The target is an anti-sigma factor antagonist from Actinophytocola.

Target sequence: MADALRRRPLLDVGVRPVGDGVALVTVSGEVDIATVPSLRAVLLPQAADHAVRLLVCDLSRVTFFGCSGVTALLDANAALTARGARLRLVAQTHAVLRPLAVTGMLSVLPVSSDVRGTLF

Starting binder sequence: SHIFKGMTIPEVVDKVNKRVAEYPELSPKAKKLKDMFDEMNKMRKKLEKMLKEAKGDEEKSKKYRKAIRTNKKNMKIVGDEIYEELEKQ

The two are predicted to dock like this:
């Protein structure tokens, strides 16, 4: 029992195709220096996949998001935009939006469902 | 902030590091602020490298310059907060 609970990942990353060149990556839990390799192992291959024209990264269930996570998103965005594809981040919580704001990444990374940028 | 007025970011980093080094232990809050400061510095360096590599791509360059300006401003703010927190120790 206790051993199984200690092996449960602090970060869960899922990926599925949505159709029409859209892939959805879902992230839940904590993204930090110890867990970010798991995020990168899913995110970066999707960013490099030429069948993917839009990569949606849903961060709505992330409870901690350190600068290593911001770096992973930046690398994914750079890879996608270099080949004319797009990244879209779904982020609404303080846990994700604050690291993006403080590092200056809100001007670089395309965040969706943010009320400040969704109008008109 | 007045503490860092007229300083380049490398000078700000040096000043903060020297000030922190005067304390054998940091309070939990000071430690969190210092960690955030260090991570922002790493991100700034990455952005500056990306800006150099984006030479000729004005759309990317504009975004990176804005991100760098925001990062630098926030580093000075966090630096001020570190000084304030250390003063409580």
């Amino acid at each position: 029992m206790a051993d199984a609970l200690r092996r449960r990942p602090l970060l869960d990353v899922g990926v599925r195709p949505v159709g029409d060149g859209v892939a959805l990556v879902t992230v839940s839990g904590e993204v930090d220096i110890a867990t970010v390799p798991s995020l990168r192992a899913v995110l970066l291959p999707q960013a490099a996949d030429h069948a993917v024209r839009l990569l949606v990264c849903d961060l709505s269930r992330v409870t901690f998001f350190g600068c290593s996570g911001v770096t992973a998103l930046l690398d994914a965005n750079a890879a996608l935009t270099a080949r004319g594809a797009r990244l879209r981040l779904v982020a609404q919580t303080h846990a994700v939006l604050r690291p993006l704001a403080v590092t200056g990444m809100l001007s670089v990374l395309p965040v969706s469902s943010d009320v400040r940028g969704t109008l008109f | 902030s007045h503490i860092f007025k007229g300083m380049t970011i490398p000078e700000v980093v040096d000043k903060v590091n020297k000030r922190v080094a005067e304390y054998p232990e940091l309070s939990p809050k000071a430690k969190k602020l210092k960690d955030m400061f260090d991570e922002m510095n790493k991100m700034r360096k990455k952005l500056e490298k990306m800006l150099k590599e984006a030479k000729g791509d004005e759309e990317k360059s504009k975004k990176y310059r804005k991100a760098i300006r925001t990062n630098k401003k926030n580093m000075k703010i966090v630096g001020d907060e570190i000084y304030e927190e250390l003063e409580k120790q």

All structures and binding effects here are computed rather than measured, and they may be mistaken.

The first trial takes the starting binder as the parent sequence. When you put in lysine in place of Met43, histidine in place of Leu47 and isoleucine in place of Lys66, predicted affinity for the target falls sharply. In the binder's second helix, Met43 rests on target Val70, Thr71 and Met105, and Leu47 also meets Met105. Lys66, in the third helix, lies against target Ser107. The variant cannot be placed reliably, perhaps because polar groups now face a greasy patch.

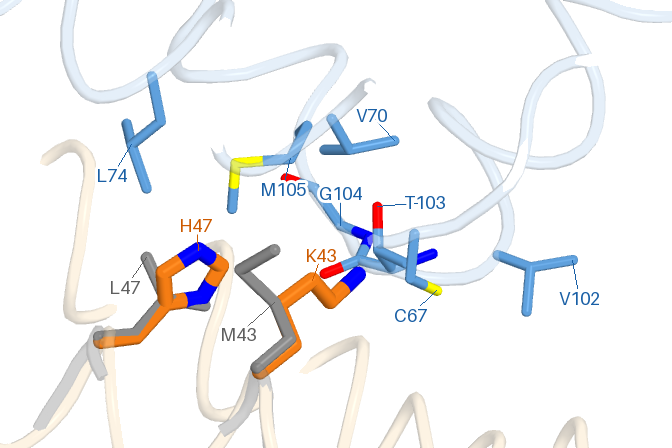
Lys43 and His47 overlaid on the parent's pose near target Val70 and Met105, with old side chains gray, new ones orange and target residues blue. Dashes in these pictures mark polar contacts in a single prediction; the text counts only contacts that most of the models share.

With proline in place of Lys66, the binder's modelled association with the target seems to hold. Proline only grazes target Ser107, while binder Lys63 picks up target Val108. The lysine at 66 therefore looks dispensable, but the parent sequence stays unchanged.

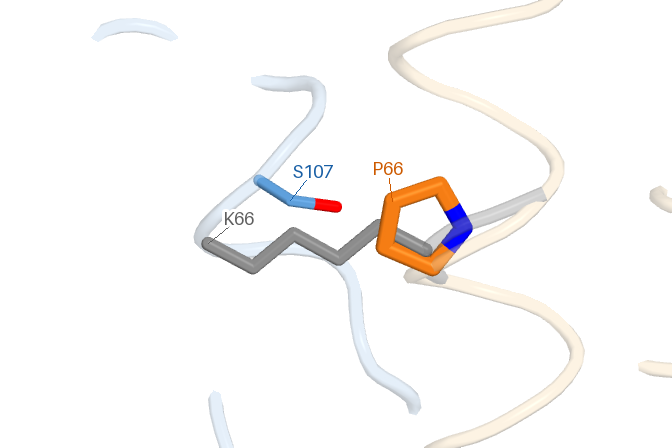
Proline in place of Lys66, with target Ser107.

Phenylalanine in place of Glu39, histidine in place of Ala67 and tyrosine in place of Thr70 may render the binder far less potent than the parent sequence, as predicted. Glu39 originally leans on target Cys67, while Ala67 and Thr70 cover target Gly104 in a loop. No trustworthy complex emerges. Glycine lets a helix approach closely, and rings may prevent that approach.

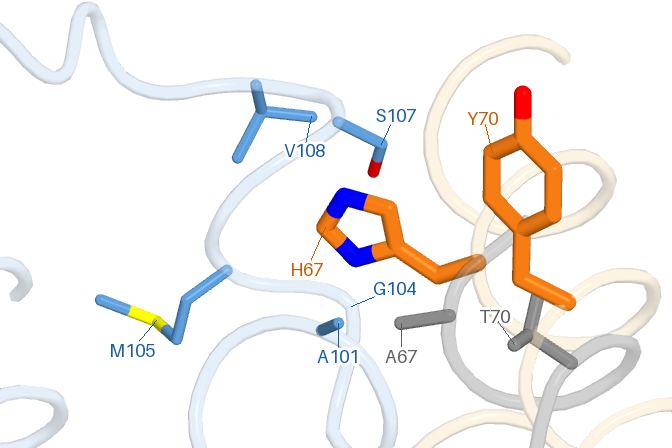
His67 and Tyr70 with target Ala101, Gly104 and Met105.

When asparagine in place of Asp35, aspartate in place of Glu39 and isoleucine in place of Met43 are introduced, computed binding improves greatly. Position 35 has no lasting contact either way, and Asp39 stays on target Cys67. Ile43 keeps target Val70 but trades Thr71 and Met105 for Cys67 and Thr103. Binder Lys42 now reaches target Cys67, Leu47 reaches target Leu74, and Lys60 hydrogen-bonds to target Thr81. A compact, branched side chain at 43 may seat the helix better, although no edit is tested alone. This variant becomes the parent sequence.

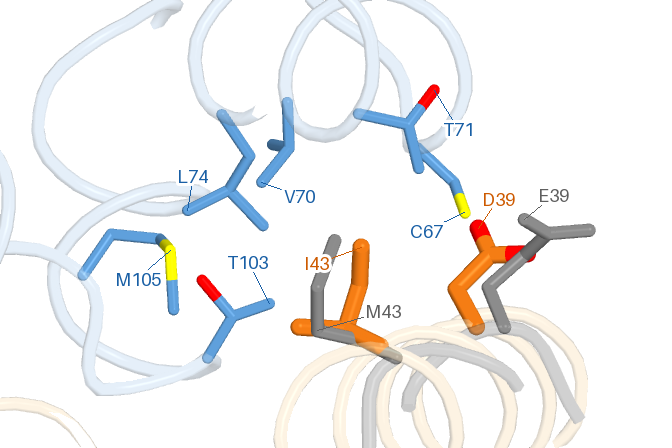
Ile43 and Asp39 with target Cys67, Val70 and Thr103.

Predicted binding strength for the variant with glutamate in place of Asp39, glutamate in place of Lys63 and arginine in place of Ala67 seems much lower than for the parent sequence. In the parent, Asp39 meets target Cys67 and Lys63 brushes target Ser107 and Val108. Ala67 sits on target Gly104, with its backbone hydrogen-bonded to Ser107. The variant's placement is uncertain, plausibly because a long, charged arginine cannot fit where alanine does.

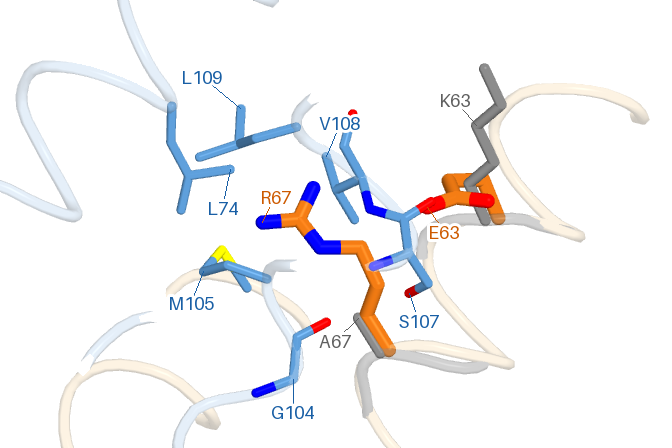
Arg67 and Glu63 overlaid on the parent's pose near target Gly104, Ser107 and Val108.

When you put in glutamate in place of Asp39, methionine in place of Ile43 and aspartate in place of Glu84, predicted affinity drops steeply. Position 39 still meets target Cys67, and 84 stays out of steady contact. Met43 gives up target Cys67 and Thr103 for Thr71, Leu74 and Met105, and the contacts recently gained by binder Lys42, Leu47 and Lys60 disappear. This reversal suggests that Ile43, Asp39 or the pair underlies the earlier gain.

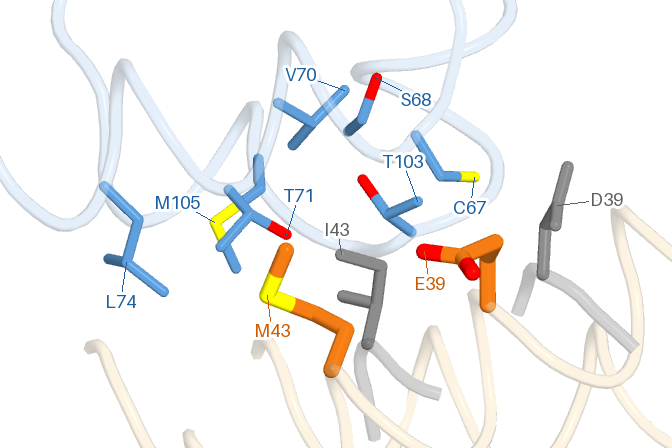
Met43 and Glu39 with target Cys67, Val70, Thr71 and Met105.

With isoleucine in place of Thr70, the modelled association seems about as good as before. Both branched side chains lie on target Gly104, so the threonine hydroxyl appears unnecessary. The parent sequence keeps Thr70.

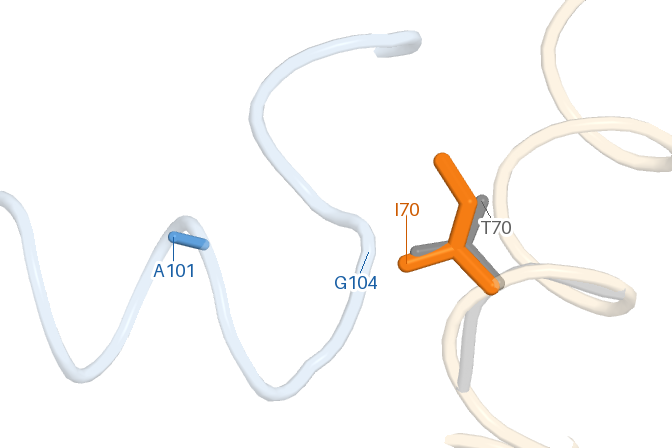
Isoleucine in place of Thr70, with target Ala101 and Gly104.

Phenylalanine in place of Leu47, arginine in place of Lys63 and phenylalanine in place of Ala67 may leave the binder's predicted potency far below that of the parent sequence. Leu47 normally nestles against target Leu74 and Met105, Lys63 skims target Ser107 and Val108, and Ala67 covers target Gly104. No dependable binding arrangement is found. Both rings are hydrophobic, so the trouble may be their size.

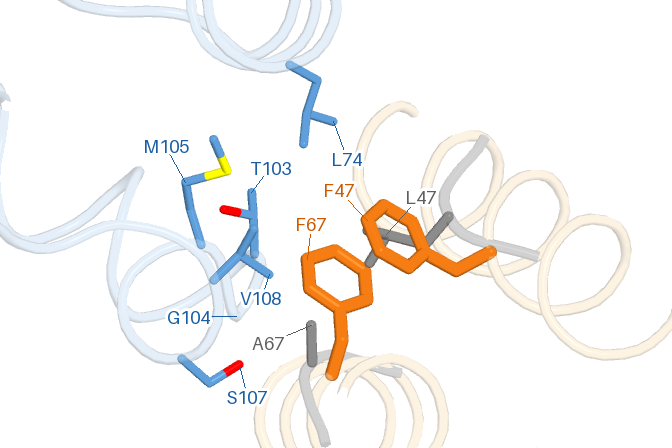
Phe67 and Phe47 with target Leu74, Gly104 and Met105.

When tyrosine in place of Met36, arginine in place of Leu47 and lysine in place of Ala67 are introduced, computed binding declines severely. Met36 has only a glancing contact with target Arg98, and the variant has no convincing docked position. The likelier problem is charge and length at 47 and 67, beside target Leu74, Met105 and Gly104, where water would be scarce.

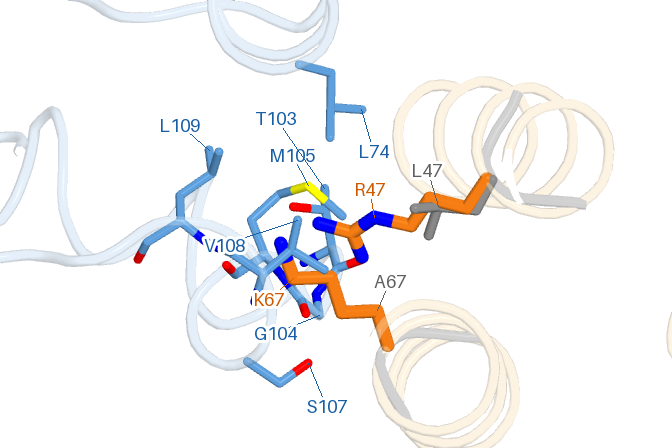
Lys67 and Arg47 overlaid on the parent's pose near target Leu74, Gly104 and Met105.

Predicted binding strength for the variant with tryptophan in place of Met50, alanine in place of Lys63 and proline in place of Lys66 seems far lower than for the parent sequence. Trp50 keeps target Leu74 and adds Ala78. Ala63 makes a backbone hydrogen bond to target Ser107, which Pro66 scarcely reaches. However, binder Lys42, Leu47 and Lys60 lose target Cys67, Leu74 and Thr81, respectively. Since proline was tolerated in an earlier parent, the bulky tryptophan may be shifting the helix, though Ala63 could contribute.

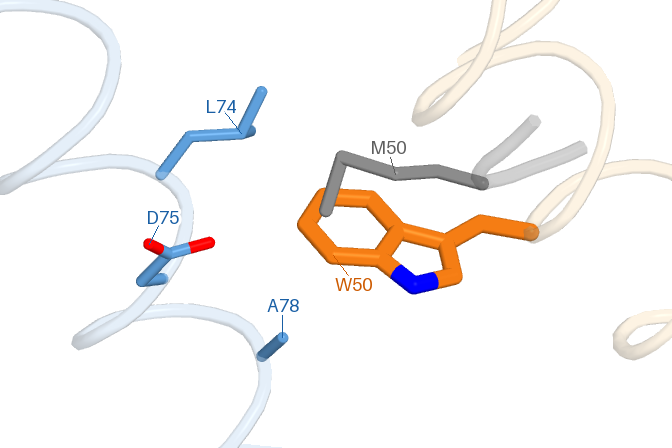
Tryptophan in place of Met50, with target Leu74, Asp75 and Ala78.

When you put in isoleucine in place of Lys46, predicted affinity falls a long way. Lysine lays its hydrocarbon stem across target Thr71 and Leu74 and ends in a salt bridge with Asp75. Isoleucine, short and uncharged, only brushes Leu74. Binder Leu47 also loses target Leu74, and Lys60 loses target Thr81. This single edit suggests that position 46 needs reach, positive charge or both.

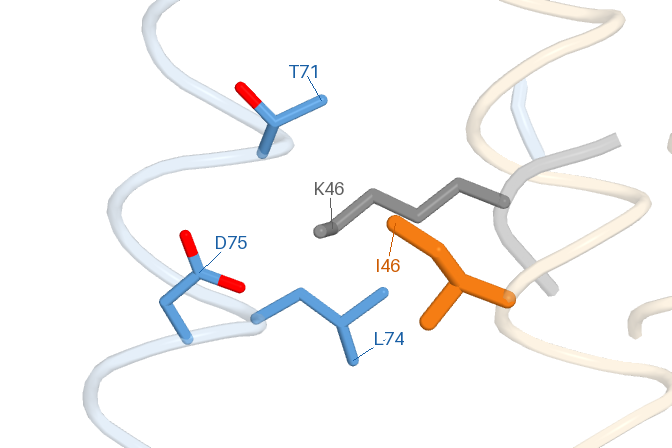
Isoleucine in place of Lys46, with target Thr71, Leu74 and Asp75.

With alanine in place of Phe4, glutamine in place of Arg44 and isoleucine in place of Thr70, the modelled association seems to improve. Neither position 4, in a loop, nor 44 holds a steady target contact. Ile70 now spans target Val102 and Gly104. Binder Asp39 gains packing and a backbone hydrogen bond with target Ser68, and Ile43 swaps target Cys67 for Thr71. Meanwhile, binder Met40 leaves target Val102 and Lys42 leaves target Cys67. Ile70 alone made no clear difference, so the other edits probably help indirectly, in a way the contacts do not reveal. All three enter the parent sequence.

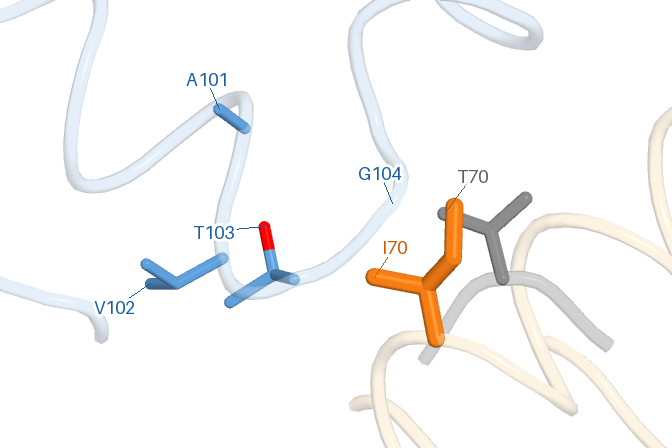
Isoleucine in place of Thr70, with target Val102, Thr103 and Gly104.

Phenylalanine in place of Ile70 may render the binder much less potent, in prediction, than the parent sequence. The ring still meets target Val102 and Gly104. Elsewhere, binder Ile43 regains target Cys67 and Lys66 settles on target Ser107, but Asp39 loses its hold on target Ser68. A ring here may nudge the whole binder out of its preferred seat.

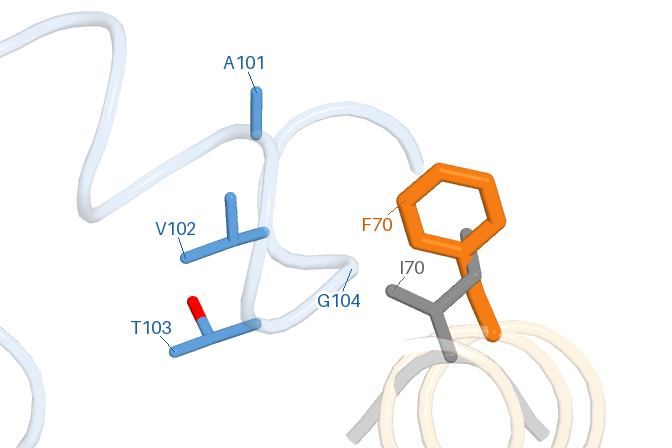
Phenylalanine in place of Ile70, with target Val102 and Gly104.

When glutamate in place of Asp39, alanine in place of Lys63 and serine in place of Ala67 are introduced, computed binding declines heavily. Glu39 leaves target Ser68 and hydrogen-bonds to the backbone of Cys67, while Ala63 rests on target Val108. Ser67 stays on target Gly104 and adds hydrogen bonds to the backbone of Thr103 and Gly104. Binder Ile43 loses target Thr71, though other packing appears. The contacts offer no clear explanation, but a buried hydroxyl may not repay the cost of shedding water.

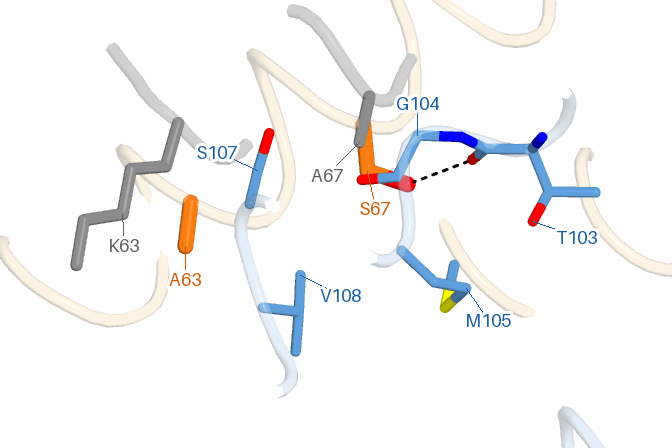
Ser67 and Ala63 with target Thr103, Gly104 and Val108.

Predicted binding strength for the variant with glutamate in place of Asp39 seems level with the parent sequence, which is retained. Glutamate still lies against target Cys67 and Ser68, although the hydrogen bond to Ser68 goes and binder Ile43 loses target Thr71. Either acid apparently serves. That points to positions 63 and 67 in the preceding trial, and to Ile43 as the likelier source of the earlier large gain.

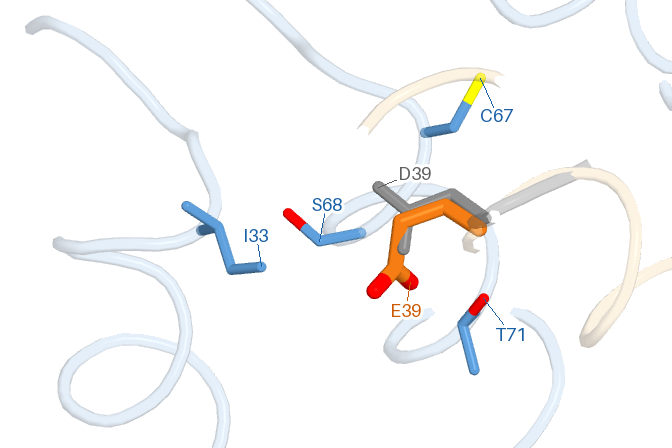
Glutamate in place of Asp39, with target Cys67, Ser68 and Thr71.

When you put in glutamine in place of Lys66, tryptophan in place of Ala67 and tyrosine in place of Ile70, predicted affinity plunges. Lys66 has little contact with target Ser107 to lose, whereas Ala67 and Ile70 sit directly over target Gly104. The complex cannot be modelled with confidence, which again fits crowding by large rings at this loop.

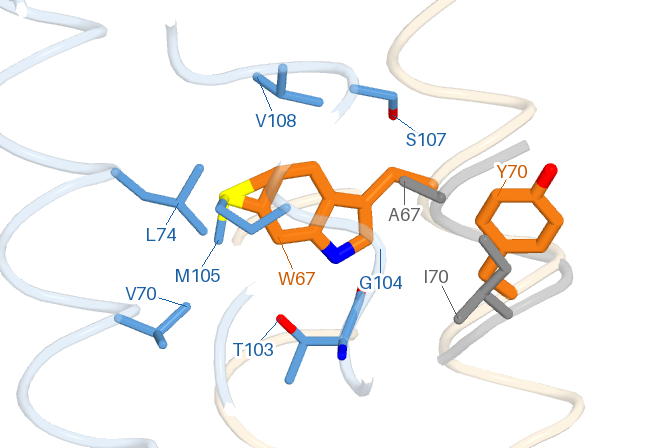
Trp67 and Tyr70 with target Thr103, Gly104 and Met105.

With tyrosine in place of Lys42, the modelled association seems to strengthen. The lysine hardly reaches target Thr71. Tyrosine packs against Thr71 and Asp75 and hydrogen-bonds to Asp75, while binder Asp39 gains target Thr71 and Lys66 regains target Ser107. This spot appears to have room for a ring whose polar tip finds a partner. The edit is carried forward.

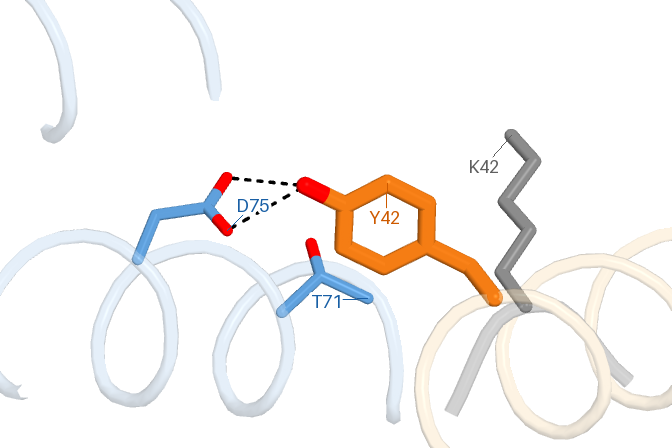
Tyrosine in place of Lys42, with target Thr71 and Asp75.

The Tyr42 variant is the best design overall, with a confidently modelled interface and far stronger predicted binding than the starting binder. It also carries Ala4, Asn35, Asp39, Ile43, Gln44 and Ile70.

Final binder sequence: SHIAKGMTIPEVVDKVNKRVAEYPELSPKAKKLKNMFDDMNYIQKKLEKMLKEAKGDEEKSKKYRKAIRINKKNMKIVGDEIYEELEKQ

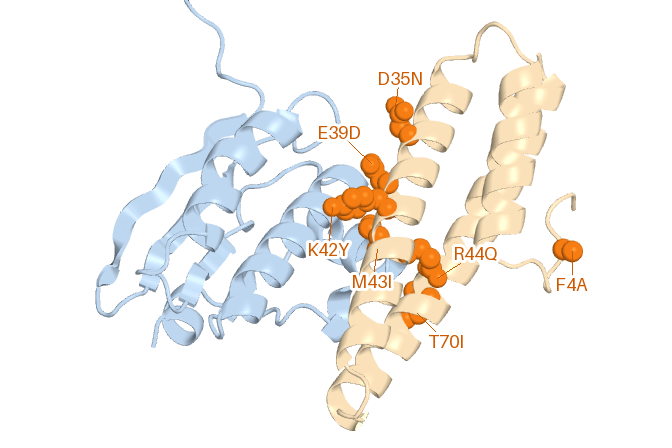
The final complex, with the target pale blue, the binder pale orange and side chains that differ from the start as orange spheres.

For this target, the predictions favor an interface carried by the binder's second and third helices. The second offers a hydrophobic strip: Ile43 against target Val70, Thr71, Leu74 and Thr103, Leu47 against Met105, and Met50 against Leu74. Beside it, Lys46 supplies a salt bridge and Tyr42 a hydrogen bond to target Asp75, each supported by a single edit. Either acid suits binder position 39, near target Cys67 and Ser68.

On the third helix, the predictions favor tiny Ala67 and a modest branched side chain at 70 over target Gly104. Binder Asn71 and Asn74 meet target Thr103 and Val102, and Tyr64 meets target Val108, though these positions are never varied. Binder position 66 looks tolerant.

The clearest things to avoid are a short hydrophobic residue at binder position 46 and an aromatic ring at 70. Anything larger than alanine at 67, rings or charges at 47, lysine or methionine at 43, tryptophan at 50 and replacement of Lys63 also look unfavorable, but that evidence comes only from combined edits.